# Edits to a minibinder against the cell wall hydrolase SleB domain-containing protein

The target is a bacterial cell wall hydrolase SleB domain-containing protein.

Target sequence: MTSKQILKHFEDEADYERQVDILARTLYGEARGEPPEGAEAVASVIMNRVLRGRRRRNGYWWGETVEEVCQKPWQFSCWNEDDPNRDKIEKVGPGNPIFDRCLWVARRAVDRKLKDRTFGATHYHAMGIDPHWAFGREACALIGHHLFYNDVE

Starting binder sequence: LSPAEKRKIYLNAYAKGLKNAGRDLIDEIEEIKEKGGTQEDIEEAIEETFEAAEELRKVLETLIY

A model of the two together, with the target as the first chain:
């Protein structure tokens, strides 16, 4: 095994665990009050964004990894330094029942074993919010307290 | 919403999901060709697309039936 192969293998293992951790903390910040299927739907949106970025399709680009998608500015406010949830997502850890569920969902999502109930959605918003990009569009799913959209370019 | 109205919504969502999968495959094949990829790379992309489409169909079935 060459030194490049060993370094790449180690970085790939460390990167996998980093992506799982970031996704779990994002779910904790975005969906800790949702039913289990709601957290799974948000995880599916994040993974759909990763897949779109890796395929380099024209239109929206959020990044090509879970880390890039979750931490892209203005996408998930819980990662903003001044957001009230920033401290919460950084302090939570294994043994917290809600975070343990987020870890379970995140690992299944990164392993590509999570059923996508959103039909490939890349956008969602909370009920009661009317974002301009949703105007005139038909949600493809309502899961928990969120409306999901798979037709936003 | 009535059962018939929900079914229409789910069928539309499924159709849009299939359209997106097909568009993604076209773009991926073009990128493989541009980067000097093999026929095996193209076949793998096609197989992954079939798998994605089958997962969409499975989700649709759980909502309609």
């Amino acid at each position: 095994m060459t030194s490049k192969q060993i370094l790449k293998h180690f970085e790939d293992e460390a990167d996998y665990e980093r992506q799982v951790d970031i996704l779990a903390r994002t779910l904790y910040g975005e969906a800790r009050g949702e039913p289990p299927e709601g957290a799974e739907a948000v995880a599916s949106v994040i993974m759909n964004r990763v897949l779109r970025g890796r395929r380099r399709r024209n239109g929206y680009w959020w990044g090509e990894t879970v880390e890039e998608v979750c931490q892209k500015p203005w996408q998930f406010s819980c990662w903003n330094e001044d957001d009230p949830n920033r401290d919460k997502i950084e302090k939570v850890g294994p043994g917290n029942p809600i975070f343990d569920r987020c870890l379970w969902v995140a690992r299944r999502a990164v392993d590509r074993k999570l059923k996508d109930r959103t039909f490939g959605a890349t956008h969602y918003h909370a009920m009661g919010i009317d974002p301009h990009w949703a105007f005139g569009r038909e949600a493809c799913a309502l899961i928990g307290h969120h409306l999901f959209y798979n037709d936003v370019e | 919403l009535s059962p018939a109205e929900k079914r229409k919504i789910y069928l539309n969502a499924y159709a849009k999901g299939l359209k997106n999968a097909g568009r993604d495959l076209i773009d991926e094949i073009e990128e493989i060709k541009e980067k000097g990829g093999t026929q095996e790379d193209i076949e793998e992309a096609i197989e992954e697309t079939f798998e994605a489409a089958e997962e969409l169909r499975k989700v649709l079935e759980t909502l309609i039936y």

Nothing here is measured; every structure and every effect on binding is a computed prediction.

## E31->D

In a word, the predicted effect of E31->D is neutral. On the binder's first helix, E31 only grazes target R55, and the shorter aspartate only grazes target M1. Elsewhere, binder E28 and E44 settle against target T2, while binder R23 nears the like charge of target R52. The starting design remains the reference, the best design so far, on which each candidate is built and against which it is judged.

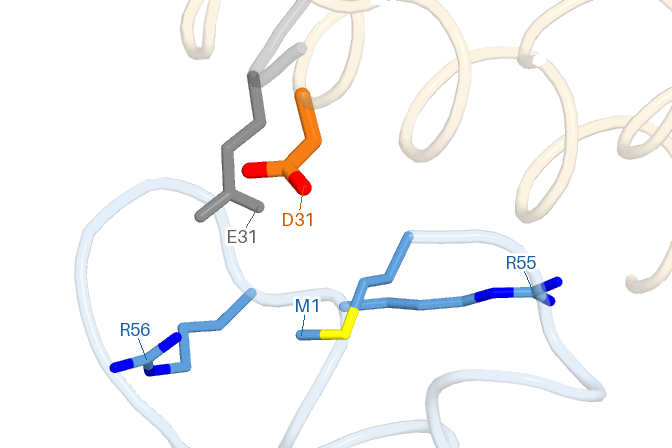
E31->D beside target M1, R55 and R56, with the old side chain in gray, the new one in orange and the target's residues in blue. In every panel, a dashed line is a polar contact in that particular model; only those that persist from model to model count as bonds in the text.

## T62->E

For the T62->E candidate, the predicted affinity improves greatly. On the second helix, T62 scarcely reaches target K115, whereas glutamate forms a salt bridge with it. The added length and negative charge plausibly explain the gain, although a new salt bridge between binder D24 and target R52 may contribute. This candidate becomes the reference.

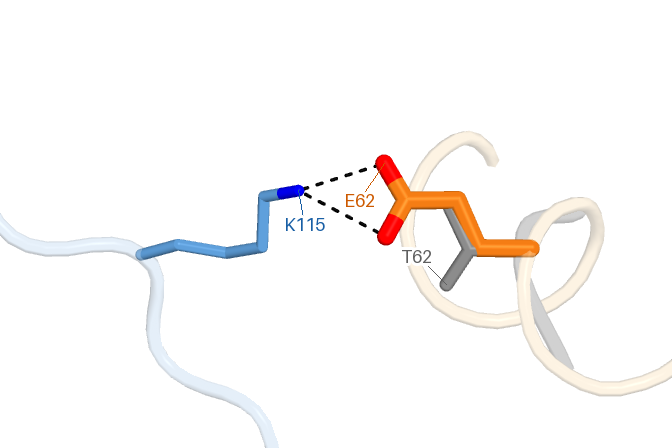
T62->E beside target K115.

## E28->T

When binding is modelled for E28->T, the edit hurts it severely. E28, on the first helix, forms a salt bridge with target R55, and threonine replaces this with a hydrogen bond. A short, neutral side chain appears to be a poor substitute for a carboxylate facing this arginine.

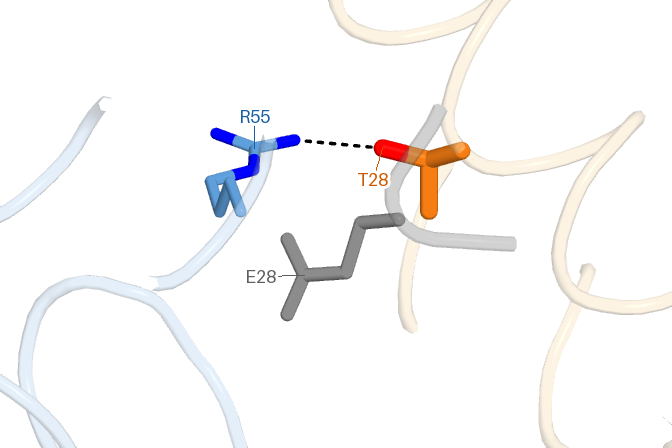
E28->T beside target R55.

## D24->T

D24->T amounts to a large predicted setback. D24, also on the first helix, pairs with both R52 and R56 of the target, while threonine merely rests against target R55. The loss of both salt bridges suggests that this arginine-rich patch needs a complementary charge as well as contact.

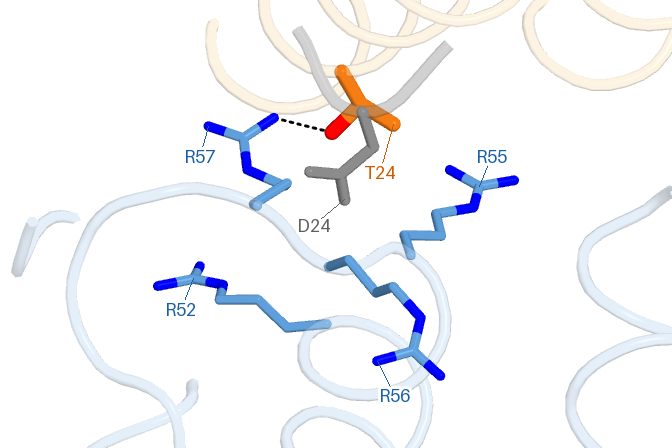
D24->T among target R52, R55, R56 and R57.

## V59->Y

Modelling V59->Y suggests far poorer binding to the target. V59, on the second helix, lies against target K115 and F119. With tyrosine, the binder has no reliable placement, so its new contacts are unknown. One reading is that the large ring does not fit a space suited to a compact hydrophobic residue.

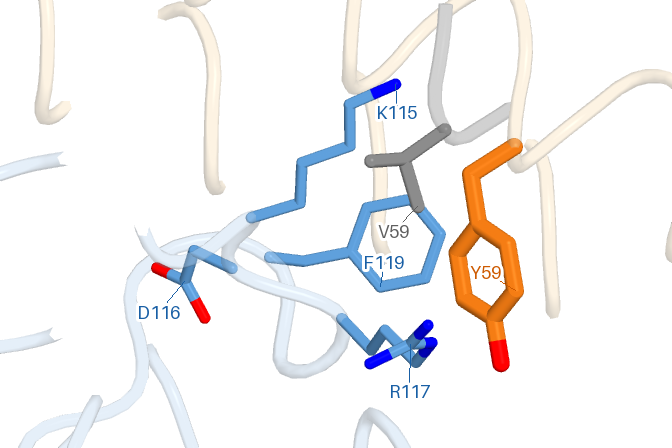
V59->Y with target K115, D116, R117 and F119.

## G17->H

The prediction for G17->H is, in a word, worse. Glycine and histidine at this first-helix position both make only marginal contact with target F119 and N150, and binder L60 gains packing against that phenylalanine. These contacts do not explain the decline.

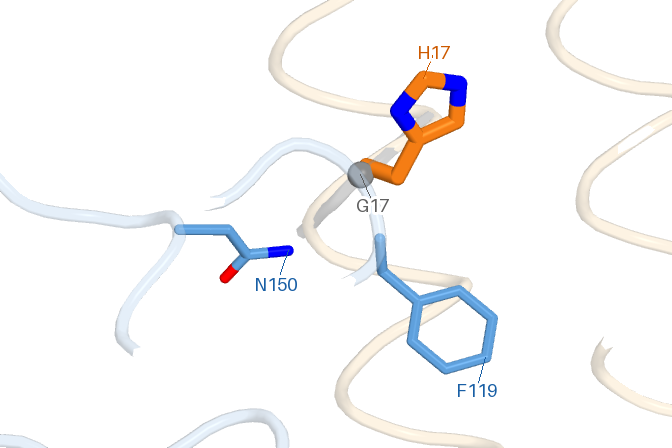
G17->H near target F119 and N150.

## I9->K/V59->K

For I9->K/V59->K, the computed affinity declines sharply. In the reference, I9 on the first helix brushes target E138 and A139, and V59 sits against target K115 and F119. The candidate cannot be placed with confidence. Lysine at position 59 could disturb the hydrophobic packing and repel target K115, but its effect cannot be separated from that of I9->K.

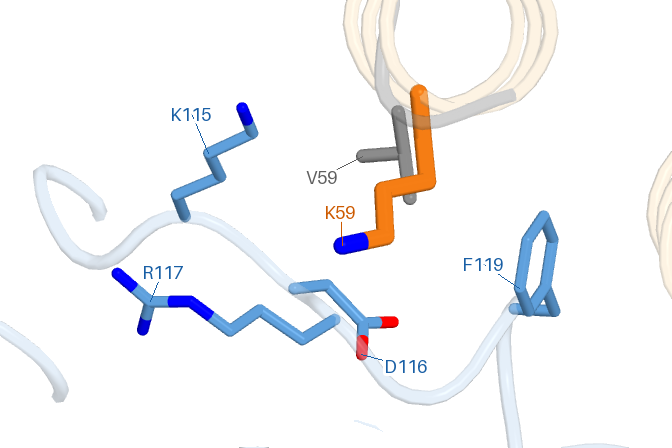
V59->K with target K115, D116, R117 and F119.

## N20->Q/E31->D

Binding is evaluated for N20->Q/E31->D, which is predicted to hurt it badly. N20, on the first helix, hydrogen-bonds to the backbone of target N150. The longer glutamine instead lies against target R52 and hydrogen-bonds to it. Position 31 moves from faint contact with target R55 and R57 to packing against target R56. Since E31->D alone is neutral in the starting design, suspicion falls on the lost backbone bond, though this candidate does not isolate it.

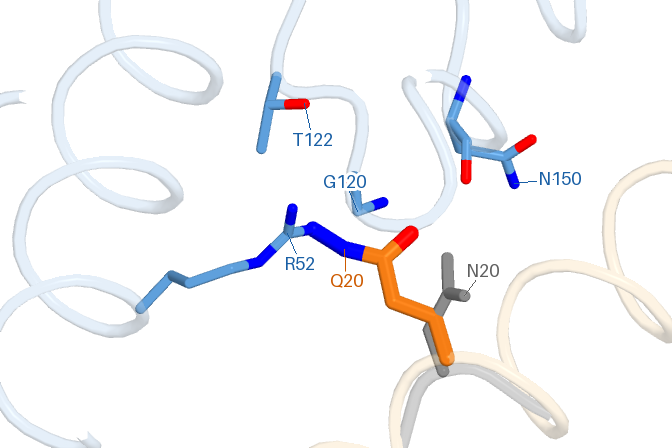
N20->Q with target R52, G120, T122 and N150.

## E31->N

In summary, E31->N is a predicted improvement. Where glutamate only skims target R55 and R57, asparagine nestles against R56 and R57, and binder E34 also gains contact with target R57. Aspartate, of similar size, brings no benefit in the earlier candidates, so the neutral amide may matter more than the shortening. This candidate becomes the reference, carrying T62->E and E31->N.

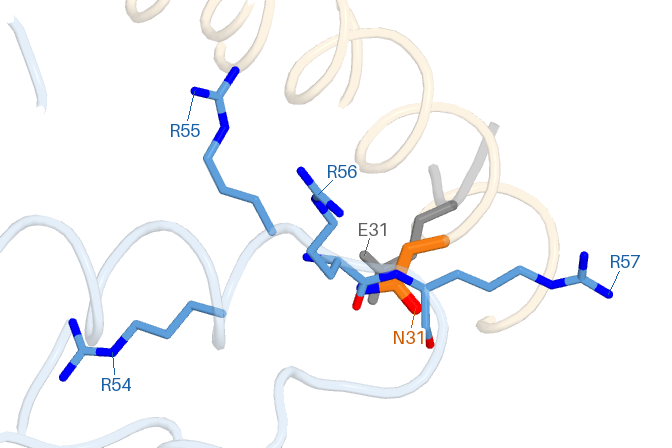
E31->N alongside target R54, R55, R56 and R57.

## E28->T

Modelling E28->T on the new reference suggests much poorer binding. Here E28 engages target R55 through a salt bridge, packing and a hydrogen bond between the two backbones. Threonine hardly reaches that arginine, and new packing between binder R23 and target R56 does not compensate. In both backgrounds, the loss accompanies removal of the same salt bridge.

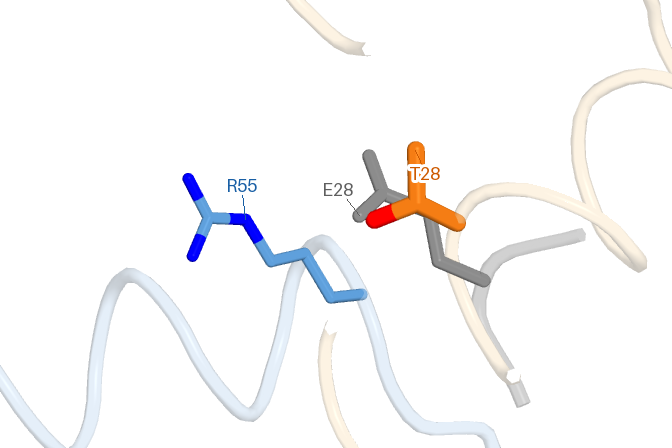
E28->T next to target R55.

## D24->S/E62->S

Put briefly, D24->S/E62->S is predicted to be far worse. D24 forms salt bridges with target R52 and R56 and leans on R55, while E62 both touches and pairs with target K115. With two serines, no dependable bound arrangement emerges. Removing charge from both helices is the likely cause, although the share of each edit is unknown.

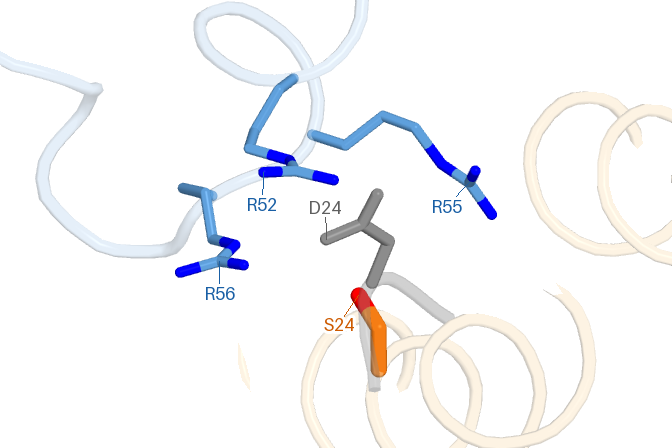
D24->S overlaid on the reference pose, with target R52, R55 and R56.

## N20->Q

For N20->Q alone, the expected affinity declines. Glutamine again gives up the hydrogen bond to the backbone of target N150 and rests against target R52. Binder K16 gains a hydrogen bond to the backbone of target E138, without offsetting the loss. Both side chains are amides, so asparagine's shorter reach seems to be what suits this site.

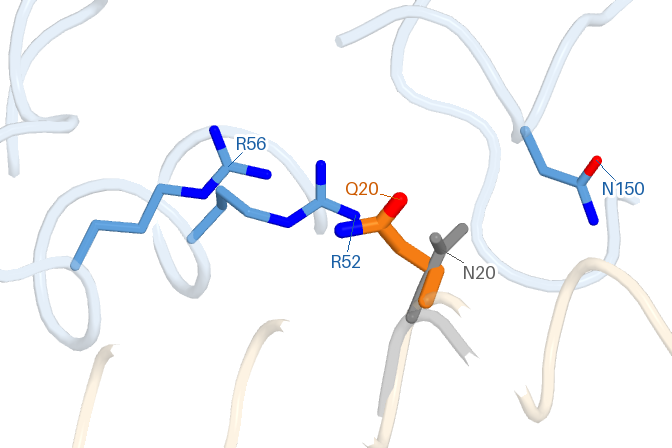
N20->Q with target R52, R56 and N150.

## K16->N/R23->E

In the modelled complex, K16->N/R23->E neither helps nor hurts binding. Both positions lie on the first helix. K16 loses its packing and salt bridge with target D151, leaving asparagine in slight contact with target N150 and D151. R23->E removes a salt bridge with target E153 but also an unfavorable approach to target R56, which the glutamate just brushes. Binder D27 exchanges its salt bridge with target R56 for a hydrogen bond to the backbone of R57. Gains and losses may cancel, and neither edit is kept.

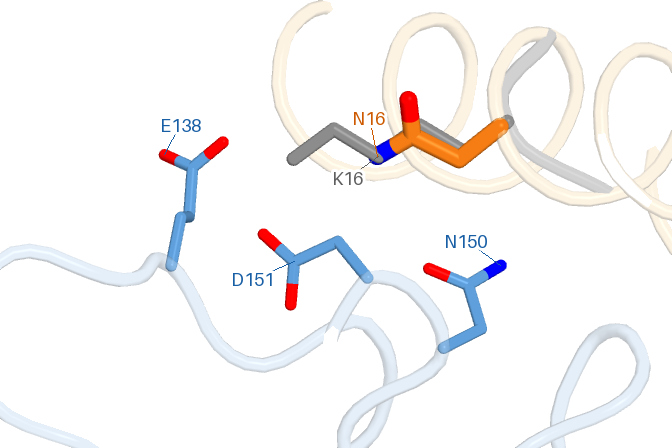
K16->N near target E138, N150 and D151.

## A13->Q/E62->I

The computed result for A13->Q/E62->I is a major setback. A13, on the first helix, fits against target F119 and C140, and its backbone hydrogen-bonds to target N150. The candidate has no trustworthy pose. Glutamine may crowd the alanine's site, and isoleucine cannot keep the salt bridge between E62 and target K115, so either edit or both could be responsible.

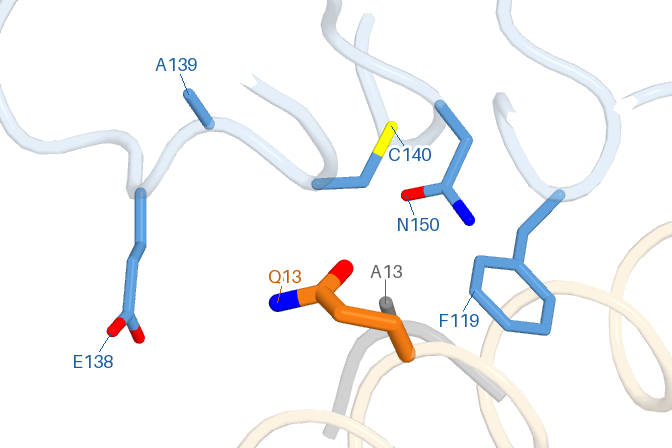
A13->Q with target F119, E138, A139, C140 and N150.

## K16->N

Modelling K16->N alone suggests essentially unchanged binding. The salt bridge and packing with target D151 again give way to glancing contacts with N150 and D151, while binder D24 gains packing against target R52. The lysine's charge pair therefore appears dispensable. The reference keeps K16.

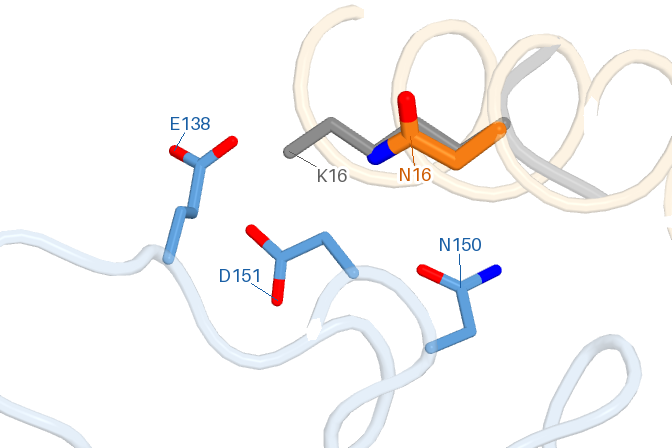
K16->N beside target E138, N150 and D151.

## A13->L

In short, the prediction for A13->L is much worse. Alanine sits against target F119 and C140, close enough for its backbone to bond to target N150, whereas the leucine candidate cannot be positioned reliably. Because leucine is also hydrophobic, size is the likely problem: there may be room for little more than a methyl group.

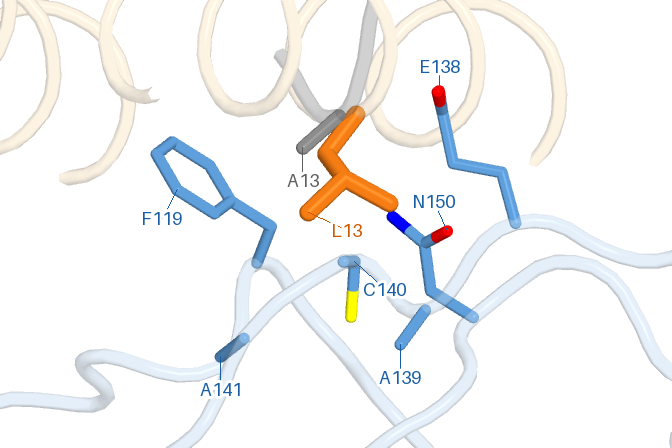
A13->L overlaid on the reference pose, with target F119, E138, A139, C140, A141 and N150.

## D24->Y/E44->Q

For D24->Y/E44->Q, the predicted affinity falls steeply. The edits remove the charges that pair D24 with target R52 and R56, and E44, on the second helix, with target K8. The resulting complex is too uncertain for its contacts to be read. The outcome agrees with the other replacements of D24, but E44->Q may also contribute.

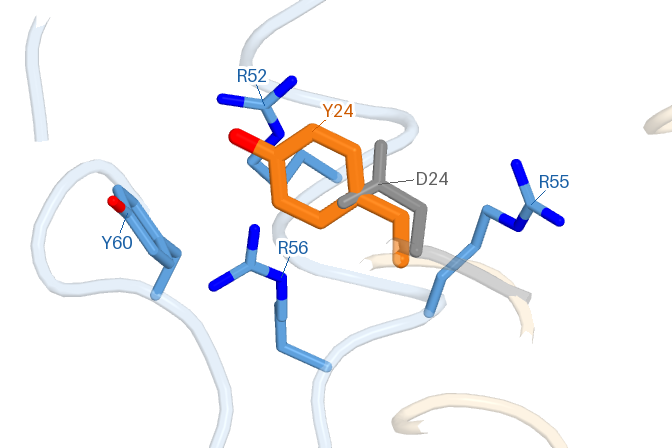
D24->Y overlaid on the reference pose, with target R52, R55, R56 and Y60.

## D27->K

Binding is evaluated for D27->K, which is expected to weaken it greatly. D27, on the first helix, lies against target R56 and forms a salt bridge with it. With lysine, the binder finds no convincing position. Reversing the charge probably turns attraction into repulsion beside the target's run of arginines.

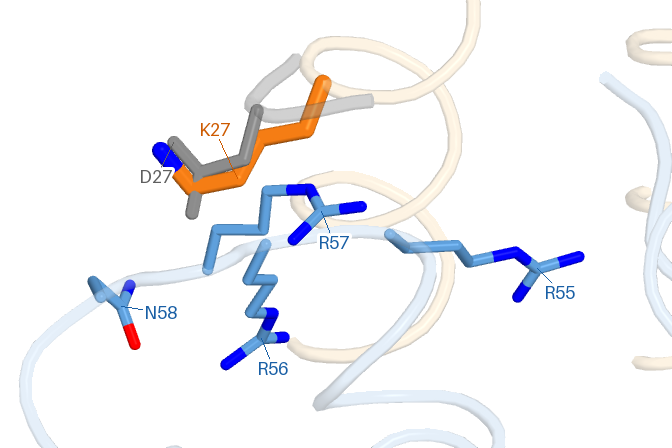
D27->K with target R55, R56, R57 and N58.

## E30->N/K58->E

Taken together, E30->N/K58->E is a predicted improvement. On the first helix, E30 only grazes target R57, and asparagine has no consistent partner. On the second, K58 makes no lasting target contact, whereas glutamate forms a salt bridge with target K115. Elsewhere, binder E28 gains packing and a hydrogen bond with target S3, binder E34 loses a salt bridge with target R57, and binder K35 approaches the like charge of target R54. The new pairing with K115 is a plausible source of the gain, but neither edit is tested alone. This candidate becomes the reference.

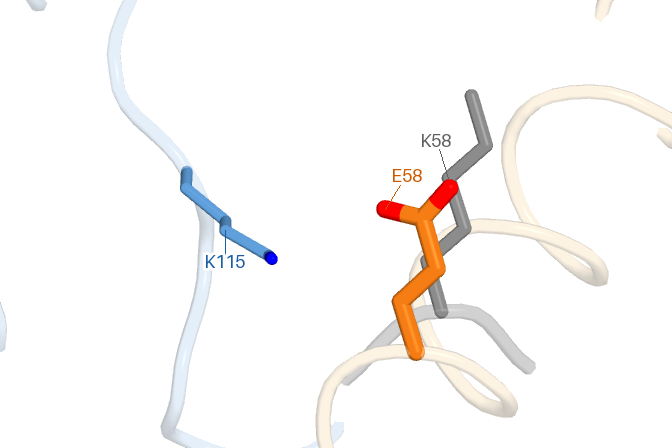
K58->E beside target K115.

## The final design and what the target favors

The best design overall carries E30->N/E31->N/K58->E/T62->E. It is predicted to bind far better than the starting design, and its interface is modelled with confidence.

Final binder sequence: LSPAEKRKIYLNAYAKGLKNAGRDLIDEINNIKEKGGTQEDIEEAIEETFEAAEELREVLEELIY

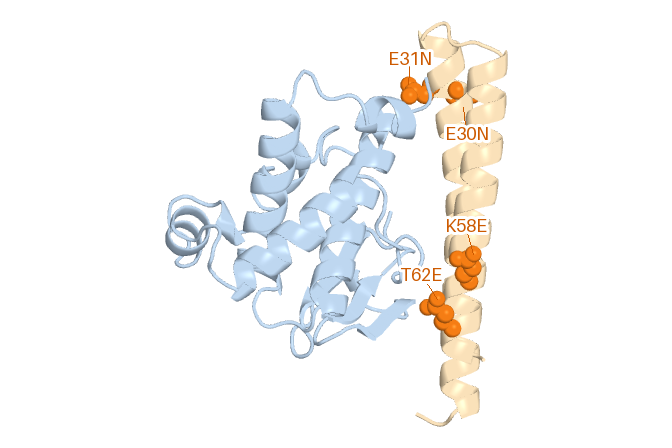
The whole final complex, with the target in pale blue, the binder in pale orange and the side chains that differ from the start as orange spheres.

The predictions chiefly favor acidic side chains facing two basic regions of the target. On the binder's first helix, D24, D27 and E28 pair with target R52, R55 and R56, while neutral asparagine is preferred nearby at position 31. On the second helix, E62 pairs with target K115 and R117, and E58, favored together with N30, adds another salt bridge to K115.

The predictions also favor close hydrophobic packing around target F119, with a small alanine at binder position 13 and a compact valine at 59. Binder Y14, L56, L60 and L63 complete this cluster, though none is varied. Asparagine is preferred to glutamine at binder position 20, where it bonds to the backbone of target N150, and glycine to histidine at 17. Binder K16 tolerates asparagine, alone or with R23->E.

The changes to avoid, according to the predictions, are added bulk at binder positions 13, 17 and 59, a longer amide at 20, and the loss or reversal of negative charge at 24, 27, 28 and 62.